Q: The target is the T6SS effector phospholipase Tle3 domain-containing protein from Gammaproteobacteria.

Target sequence: LFLWLHIQHMNPTNDRQVYACPPRPYYVVAALRLAKLVAAIRSKQADVPVTIVCHSQGNMIGMAAAFLGDQLDPVTDAAGKTGRCVADNYVLC

Starting nanobody, numbered sequentially along the chain: EVQLVESGGGLVQAGESLRLSCAASGSVIKNNNIGWYRQPPGKQREGVAAITPSRILFYAESVKGRFAISKANAKNTVYLQMNSLRPEDTAVYYCKVDRDGINYWGQGTQVTVSS

In silico complex, binder last:
């Protein structure tokens, strides 16, 4: 739920309609922040089910976060369980 | 060169299940992103589900919780388990491999869900 609010603050402006997509640096930063958020969740409990729901241009951010997170080292929780920095499912709306 | 062959389509009643298979030539399923797409009658082709080499899963909202994508690397095959089928799931289903920036498509398999 809080991931949904975070993604919604990353809307493009009307001034970028001439360009078919958002600027690359902006959306790479958002994607990395989302991947690190999953890592933070898993550092508390590595096996917790996580589903990320993406909407509109957030689909690109969610997909980028999945691929970036997959390249990060797994995190370990206090119980010694490891988890990848990716959600279990990504739903694209 | 990549060849993809879908199978498992057919006519079923609403609420029933089907399992689609996509058999690929070579070892393309292990190392590449694979997806299922569908084209409903009179509509544009749309994404349904996708799986990465490391088994990251993507789903369209309309199928989440009802469909499940999976793969068997040893059989070079990708699957789509379709449960709780609805008439709006009626479409030609295609598998697609994205290899080195080139999209390879299967011929499609027809799924028809009657009420």
């Amino acid at each position: 739920l809080f991931l949904w609010l975070h993604i919604q603050h990353m809307n493009p402006t009307n001034d970028r309609q001439v360009y078919a997509c958002p600027p690359r640096p902006y959306y790479v930063v958002a994607a990395l922040r989302l991947a690190k958020l999953v890592a933070a969740i898993r550092s508390k409990q590595a096996d917790v089910p996580v589903t990320i729901v993406c909407h509109s241009q957030g689909n690109m951010i969610g997909m980028a976060a999945a691929f970036l997170g997959d390249q990060l080292d797994p995190v370990t929780d206090a119980a010694g369980k490891t988890g990848r920095c990716v959600a279990d499912n990504y739903v694209l709306c | 060169e990549v060849q993809l062959v879908e199978s498992g389509g057919g006519l079923v009643q609403a609420g029933e299940s089907l399992r689609l298979s996509c058999a690929a030539s070579g070892s393309v399923i292990k190392n590449n992103n694979i997806g299922w797409y569908r084209q409903p009658p009179g509509k544009q082709r749309e994404g349904v589900a996708a799986i990465t080499p490391s088994r990251i899963l993507f789903y369209a909202e309309s199928v989440k919780g009802r469909f499940a994508i999976s793969k068997a690397n040893a059989k070079n095959t990708v699957y789509l388990q379709m449960n709780s089928l609805r008439p709006e799931d009626t479409a030609v289903y295609y598998c697609k491999v994205d290899r080195d920036g080139i999209n390879y498509w299967g011929q499609g398999t027809q799924v028809t869900v009657s009420s």

A: Every structure here, and every gain, loss or lack of change in binding, is computed rather than measured.

Q: What does I56M+Y59R do to the starting nanobody?

A: It is predicted to bind far more weakly, and cannot be placed reliably on the target. Originally, Ile56 in CDR2 rests against the target's Ala66, Asp70 and Tyr90, while the binder's Tyr59 forms backbone hydrogen bonds with target strand residues Tyr90 and Leu92. Either replacement could disturb this arrangement.

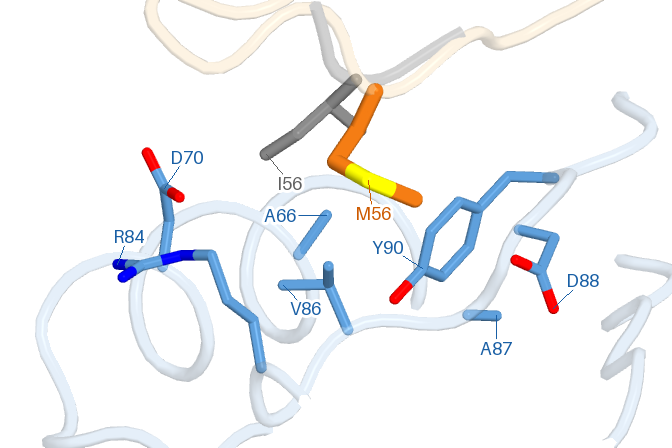
I56M near target Ala66, Asp70 and Tyr90, with the old side chain gray, the new one orange and target residues blue. In every panel, a dashed line is a polar contact in that particular model; the text follows the consensus of the predictions, so the two can differ.

Q: And S54R alone?

A: It is predicted to be neutral. Ser54 in CDR2 hydrogen-bonds to the target's Asp70 and Arg84. In a shifted pose, arginine forms a salt bridge with Asp70 and keeps a backbone bond to Arg84, but sits near that residue's positive charge. Attraction and repulsion may cancel. The starting design remains the current lead.

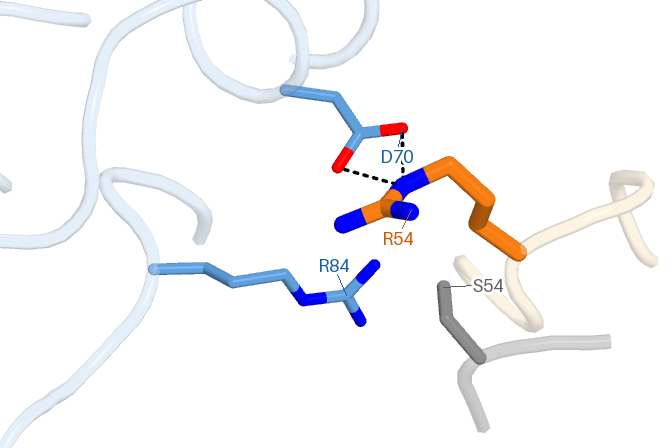
S54R with target Asp70 and Arg84.

Q: How about T52D+S54Y+L57A+F58V in CDR2?

A: Predicted affinity falls sharply, and no dependable complex emerges. Aspartate puts a charge where Thr52 touches the target's Phe67, and valine is much smaller than Phe58, which covers target Met63, Ala66, Tyr90 and Leu92. Both look costly, though the other mutations may contribute.

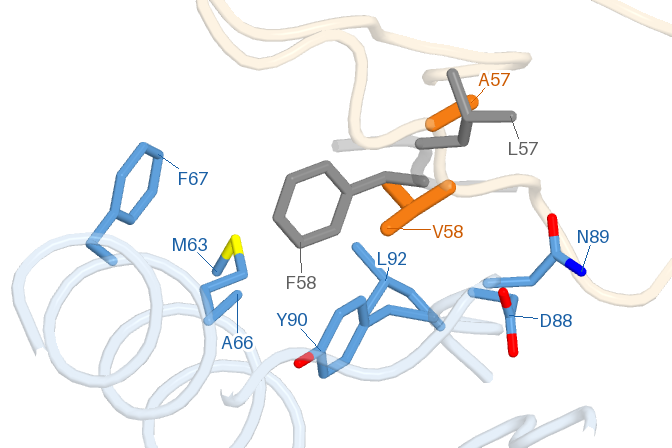
F58V and L57A, overlaid on the earlier pose, near target Met63, Tyr90 and Leu92.

Q: What happens with P53Y+S54R+Y59F+D98T?

A: This mutant is predicted to bind more tightly and becomes the current lead. Pro53 and Asp98 had no consistent partners. Now Tyr53 lies against the target loop at Pro12, Thr13 and Asn14 and hydrogen-bonds to Gln17, while Thr98 in CDR3 meets target Gln8 and His9.

The binder's Phe59 keeps the strand pairing and adds target Asn89, and Arg54 bridges to target Asp70. As the pose shifts, Asn31 in CDR1 also bonds to target Asn14. The broader footprint probably helps, but no single mutation can take the credit.

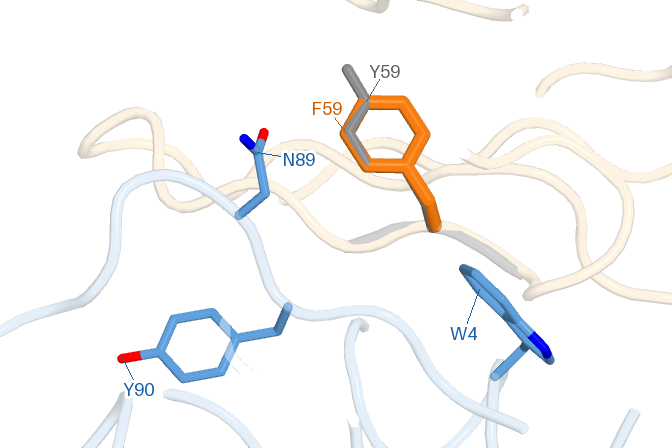
Y59F near target Asn89 and Tyr90, with the old binder overlaid on the new pose.

Q: Building on that, what about N31T+N32G+G35P+R54K?

A: The combination is predicted to be strongly deleterious, leaving the binding mode unresolved. In the current lead, Asn31 bonds to target Asn14, and the backbone of Gly35 bonds to target Gln8. Proline lacks an amide hydrogen and restricts the backbone, making it one plausible cause.

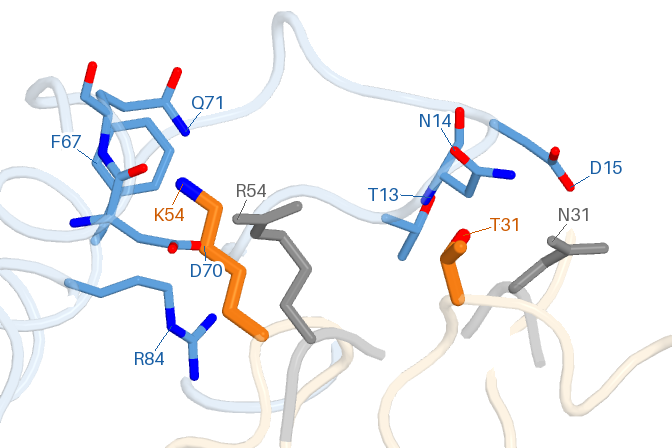
R54K and N31T, overlaid on the earlier pose, near target Asn14, Asp70 and Arg84.

Q: And F58Y+F59S?

A: The pair is predicted to weaken binding greatly, with no trustworthy placement. The binder's Phe58 sits among the target's Trp4, Ile7, Met63, Tyr90 and Leu92, where a hydroxyl may be hard to accommodate. Serine also removes the ring that lay against target Asn89.

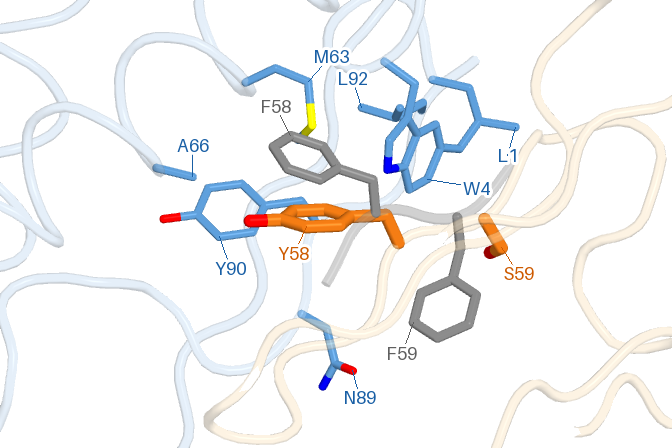
F58Y and F59S near target Trp4, Met63, Asn89, Tyr90 and Leu92.

Q: What does I34V+Y53P+R54S+F59Y give?

A: It is predicted to bind worse. Restoring the original CDR2 gives up Tyr53's hold on the target loop, the salt bridge to target Asp70 and the contact with target Asn89. The binder's Asn31 also leaves target Asn14. Ile34 only grazed target Gln8, so the reversions seem the likelier explanation.

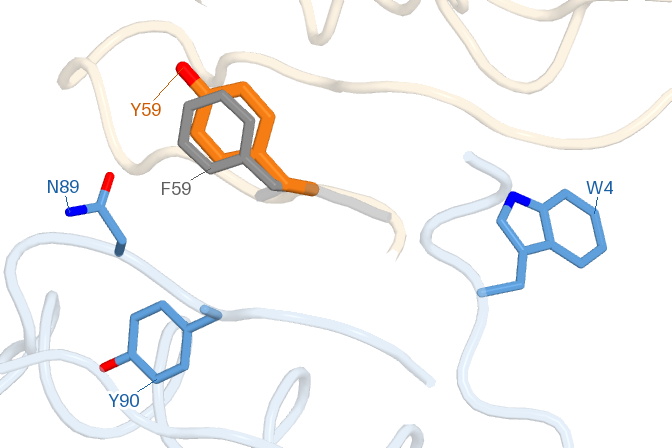
F59Y near target Trp4, Asn89 and Tyr90.

Q: What about R54F by itself?

A: Predicted affinity drops steeply, and the model finds no convincing fit. Phenylalanine cannot replace arginine's salt bridge with target Asp70. Since serine is tolerated here, the problem is probably a bulky nonpolar ring beside the target's charged Asp70 and Arg84, beyond any loss of charge.

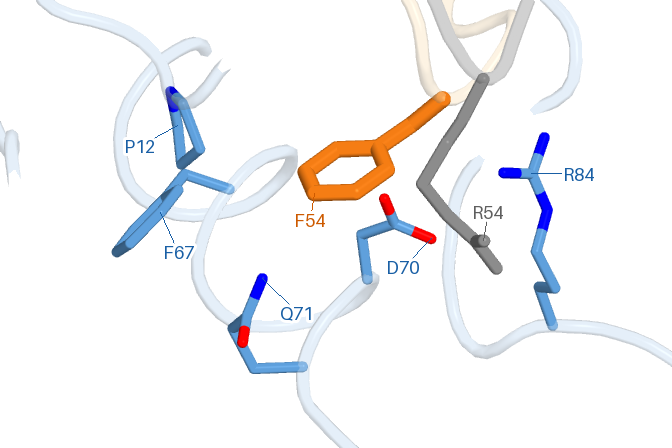
R54F, overlaid on the earlier pose, near target Asp70 and Arg84.

Q: How does N31Y+N33W+R55W+I56K fare?

A: It is predicted to bind much worse, without a reliable pose. Large rings replace the asparagines that bond to target Asn14, Gln8 and Pro12, and Arg55, which only brushes target Arg84. Lysine brings charge to where Ile56 meets target Ala66, Asp70, Val86 and Tyr90, a mostly nonpolar patch. Crowding or charge burial could be responsible.

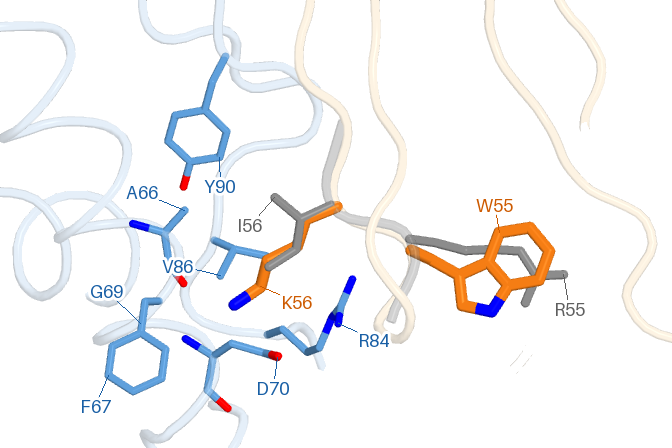
I56K and R55W, overlaid on the earlier pose, near target Ala66, Asp70, Arg84 and Val86.

Q: And N33R+Y53Q+F59H+T98S?

A: Binding is predicted to weaken substantially. The pose shifts, and binder residues 31, 33, 53 and 98 lose their contacts along the target stretch from Gln8 to Gln17. His59 preserves the strand pairing and hydrogen-bonds to target Asn89, which suggests that this pairing cannot make up for such losses.

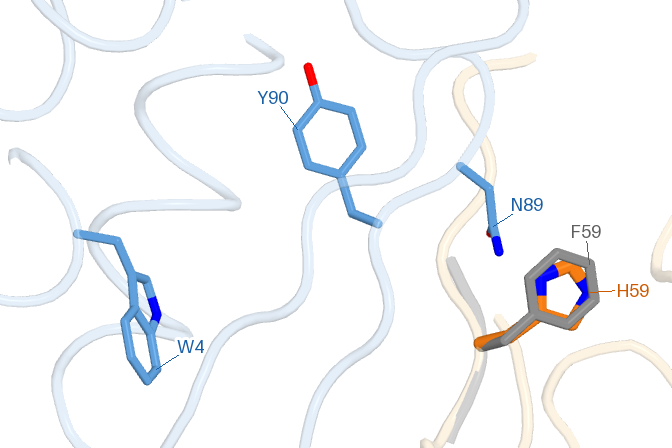
F59H near target Trp4, Asn89 and Tyr90.

Q: What comes of R54E+L57P+T98S+R99S?

A: This is predicted to be highly deleterious, and the complex becomes uncertain. Glutamate would face the like charge of target Asp70, and proline could disrupt the backbone bond between the binder's Leu57 and target Tyr90. The CDR3 mutations came with them, so the cause stays open.

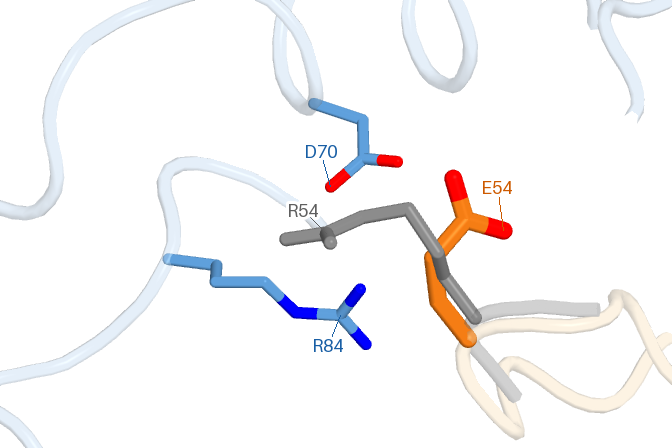
R54E, overlaid on the earlier pose, with target Asp70 and Arg84.

Q: What about I56L?

A: Predicted affinity is essentially unchanged, so Ile56 stays. Leucine keeps the target's Ala66, Asp70 and Val86 and trades Tyr90 for Phe67, while the binder's Gly35 loses its bond to target Gln8. The patch seems to accept either branched hydrophobic shape.

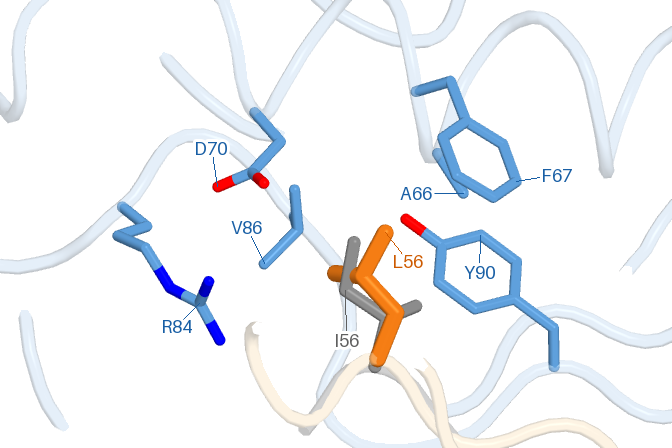
I56L among target Ala66, Phe67, Asp70, Val86 and Tyr90.

Q: And F59Y+T98L?

A: The mutant is predicted to bind about as well as the current lead and is not adopted. Like phenylalanine, Tyr59 touches target Asn89 and maintains the strand pairing. Leu98 takes over threonine's contacts with target Gln8 and His9. Apart from the lost bond between binder Gly35 and target Gln8, little changes.

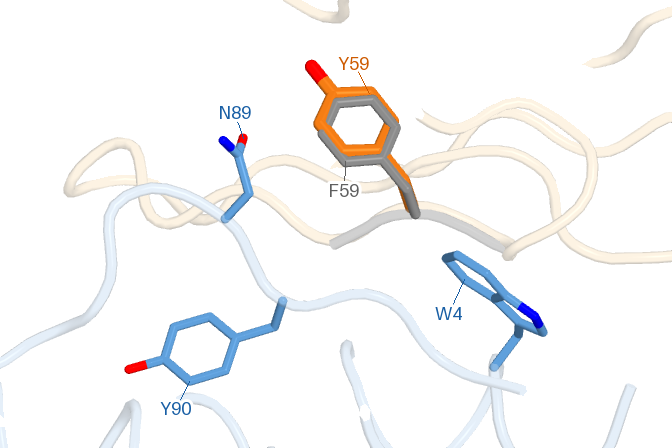
F59Y beside target Trp4, Asn89 and Tyr90.

Q: What does L57I+F58R+F59M+G101A do?

A: It is predicted to bind far more weakly, with no credible placement. Arginine in place of Phe58 would put a charge among the target's hydrophobic Trp4, Ile7, Met63 and Leu92. That is the leading suspect, although the neighboring strand-pairing residues change too, as does Gly101 near target His9.

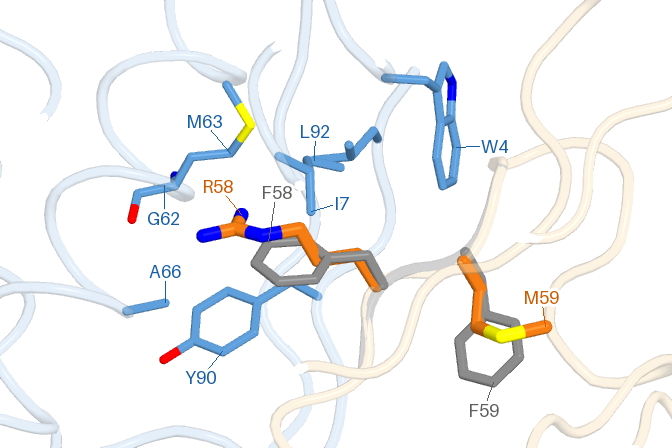
F58R and F59M, overlaid on the earlier pose, near target Trp4, Ile7, Met63 and Leu92.

Q: How about R54Q+T98L?

A: Predicted affinity falls a long way, and the pose is unresolved. Leu98 was tolerated alongside Tyr59, which points toward Gln54 and its inability to form a salt bridge with target Asp70. Yet serine is uncharged too, so the contacts do not fully explain the drop.

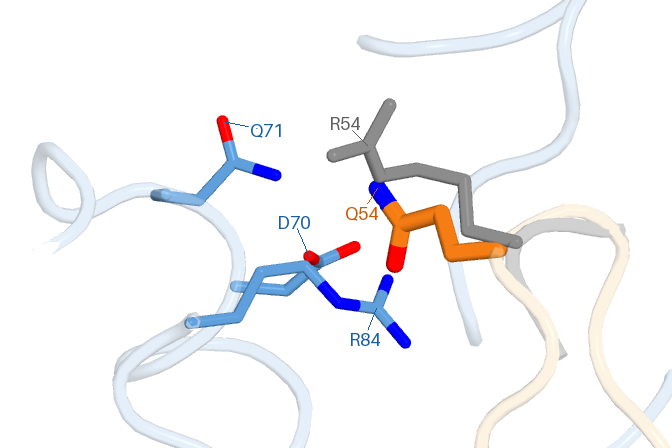
R54Q, overlaid on the earlier pose, near target Asp70, Gln71 and Arg84.

Q: And G35V in CDR1?

A: It is predicted to strengthen binding and joins the current lead. Glycine offered only a backbone bond to target Gln8, whereas valine nestles against Trp4, Ile7 and Gln8 on that helix, probably filling empty space. The binder's Ala50 now touches target Ile7, and its Thr98 and Asn103 hydrogen-bond to target His9. These gains apparently outweigh lost contacts between binder Asn33 and target Gln8, and between binder Tyr37 and target Trp4.

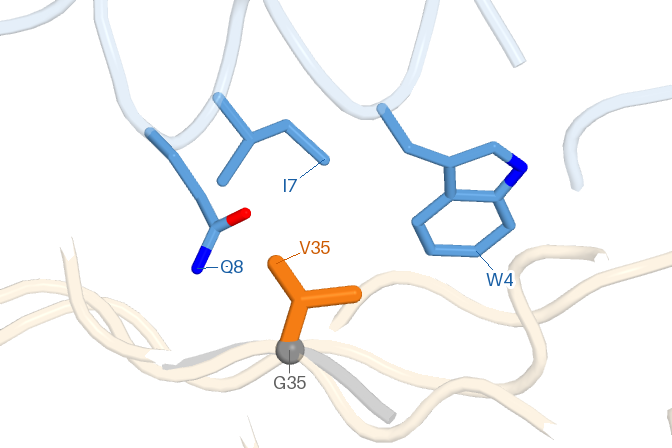
G35V against target Trp4, Ile7 and Gln8.

Q: From there, what about N32Y+F58I+V97Y+T98L?

A: It is predicted to bind much worse. Ile58 misses the target's Ala66, Phe67 and Tyr90, which phenylalanine reached, and the binder's Thr52 leaves Phe67. Both Leu98 and Asn103 lack the earlier hydrogen bonds to target His9. Tyr32 gains contacts with target Thr13 and Asp15, seemingly too little to compensate, and Tyr97 only skims Gln8.

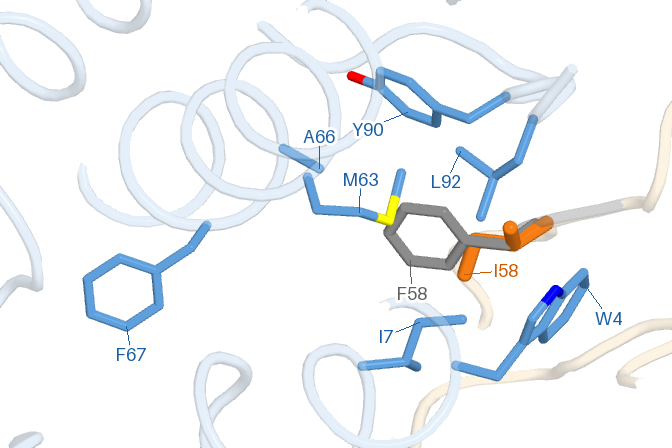
F58I among target Trp4, Ile7, Met63, Ala66, Phe67, Tyr90 and Leu92.

Q: What happens with I34V+K96S?

A: The pair is predicted to be beneficial and is carried forward. Lys96 in CDR3 lay against target Gln8 and bonded to it through the backbone, while the smaller serine uses its side chain. The binder's Val97 gains a backbone bond to Gln8, and its Asn33 engages target Gln8 and Met10, though Asn31 releases target Asn14. Val34 has no consistent contact. A snugger fit around Gln8 may explain the gain, but neither mutation appears alone.

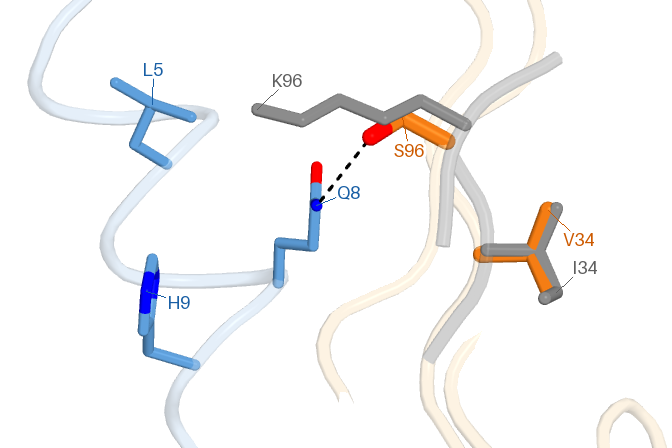
K96S and I34V near target Leu5, Gln8 and His9.

Q: And N32D+R54K?

A: This mutant is predicted to bind more weakly and is set aside. Lys54 keeps the salt bridge to target Asp70 without arginine's close approach to the charge of target Arg84. However, Asp32 loses asparagine's hydrogen bond to target Asn11, and the binder's Val97 loses its bond to target Gln8. Those losses may matter more, though lysine could share the blame.

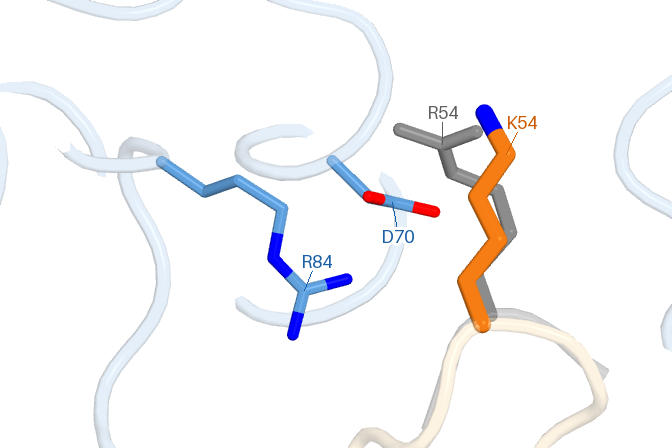
R54K with target Asp70 and Arg84.

Q: Which design comes out best overall?

A: It is the one carrying I34V+G35V+P53Y+S54R+Y59F+K96S+D98T. It is predicted to bind far more tightly than the start, with a confidently modelled interface.

Final sequence: EVQLVESGGGLVQAGESLRLSCAASGSVIKNNNVVWYRQPPGKQREGVAAITYRRILFFAESVKGRFAISKANAKNTVYLQMNSLRPEDTAVYYCSVTRDGINYWGQGTQVTVSS

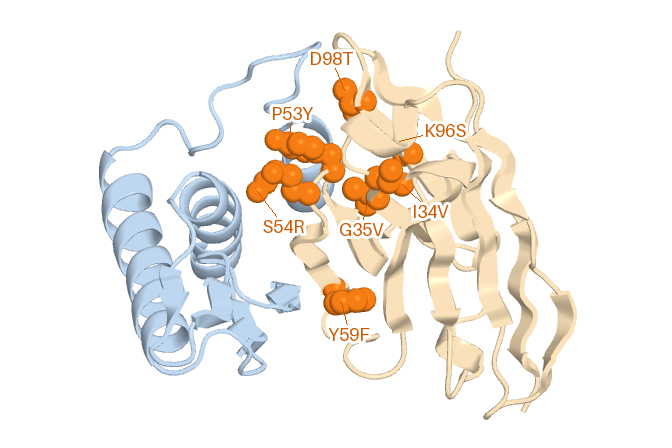
The final complex, with the target pale blue, the binder pale orange and side chains that differ from the start as orange spheres.

Q: What does this target want from a binder?

A: The predictions favor a backbone that pairs with the target strand at Tyr90 and Leu92, through binder positions 57, 59 and 61, beside a hydrophobic core. Phe58 anchors that core among target Trp4, Ile7, Met63, Ala66, Phe67, Tyr90 and Leu92. Every mutant replacing it is predicted to bind much worse, although each carries other mutations. Isoleucine or leucine suits binder position 56, and phenylalanine or tyrosine suits 59.

Against the target helix bearing Trp4 and Gln8, they favor valine at binder position 35, the clearest gain from a single mutation. Small polar residues such as Asn33, Ser96 and Thr98 fit around target Gln8 and His9. Tyr53 covers the target's Pro12 and Thr13, and arginine or serine at binder position 54 suits target Asp70.

The predictions argue against phenylalanine at binder position 54. Less certainly, since these mutations come in combinations, they also disfavor glutamate or glutamine there, charges at 56 or 58, prolines at 35 or 57, and bulky replacements for Asn33.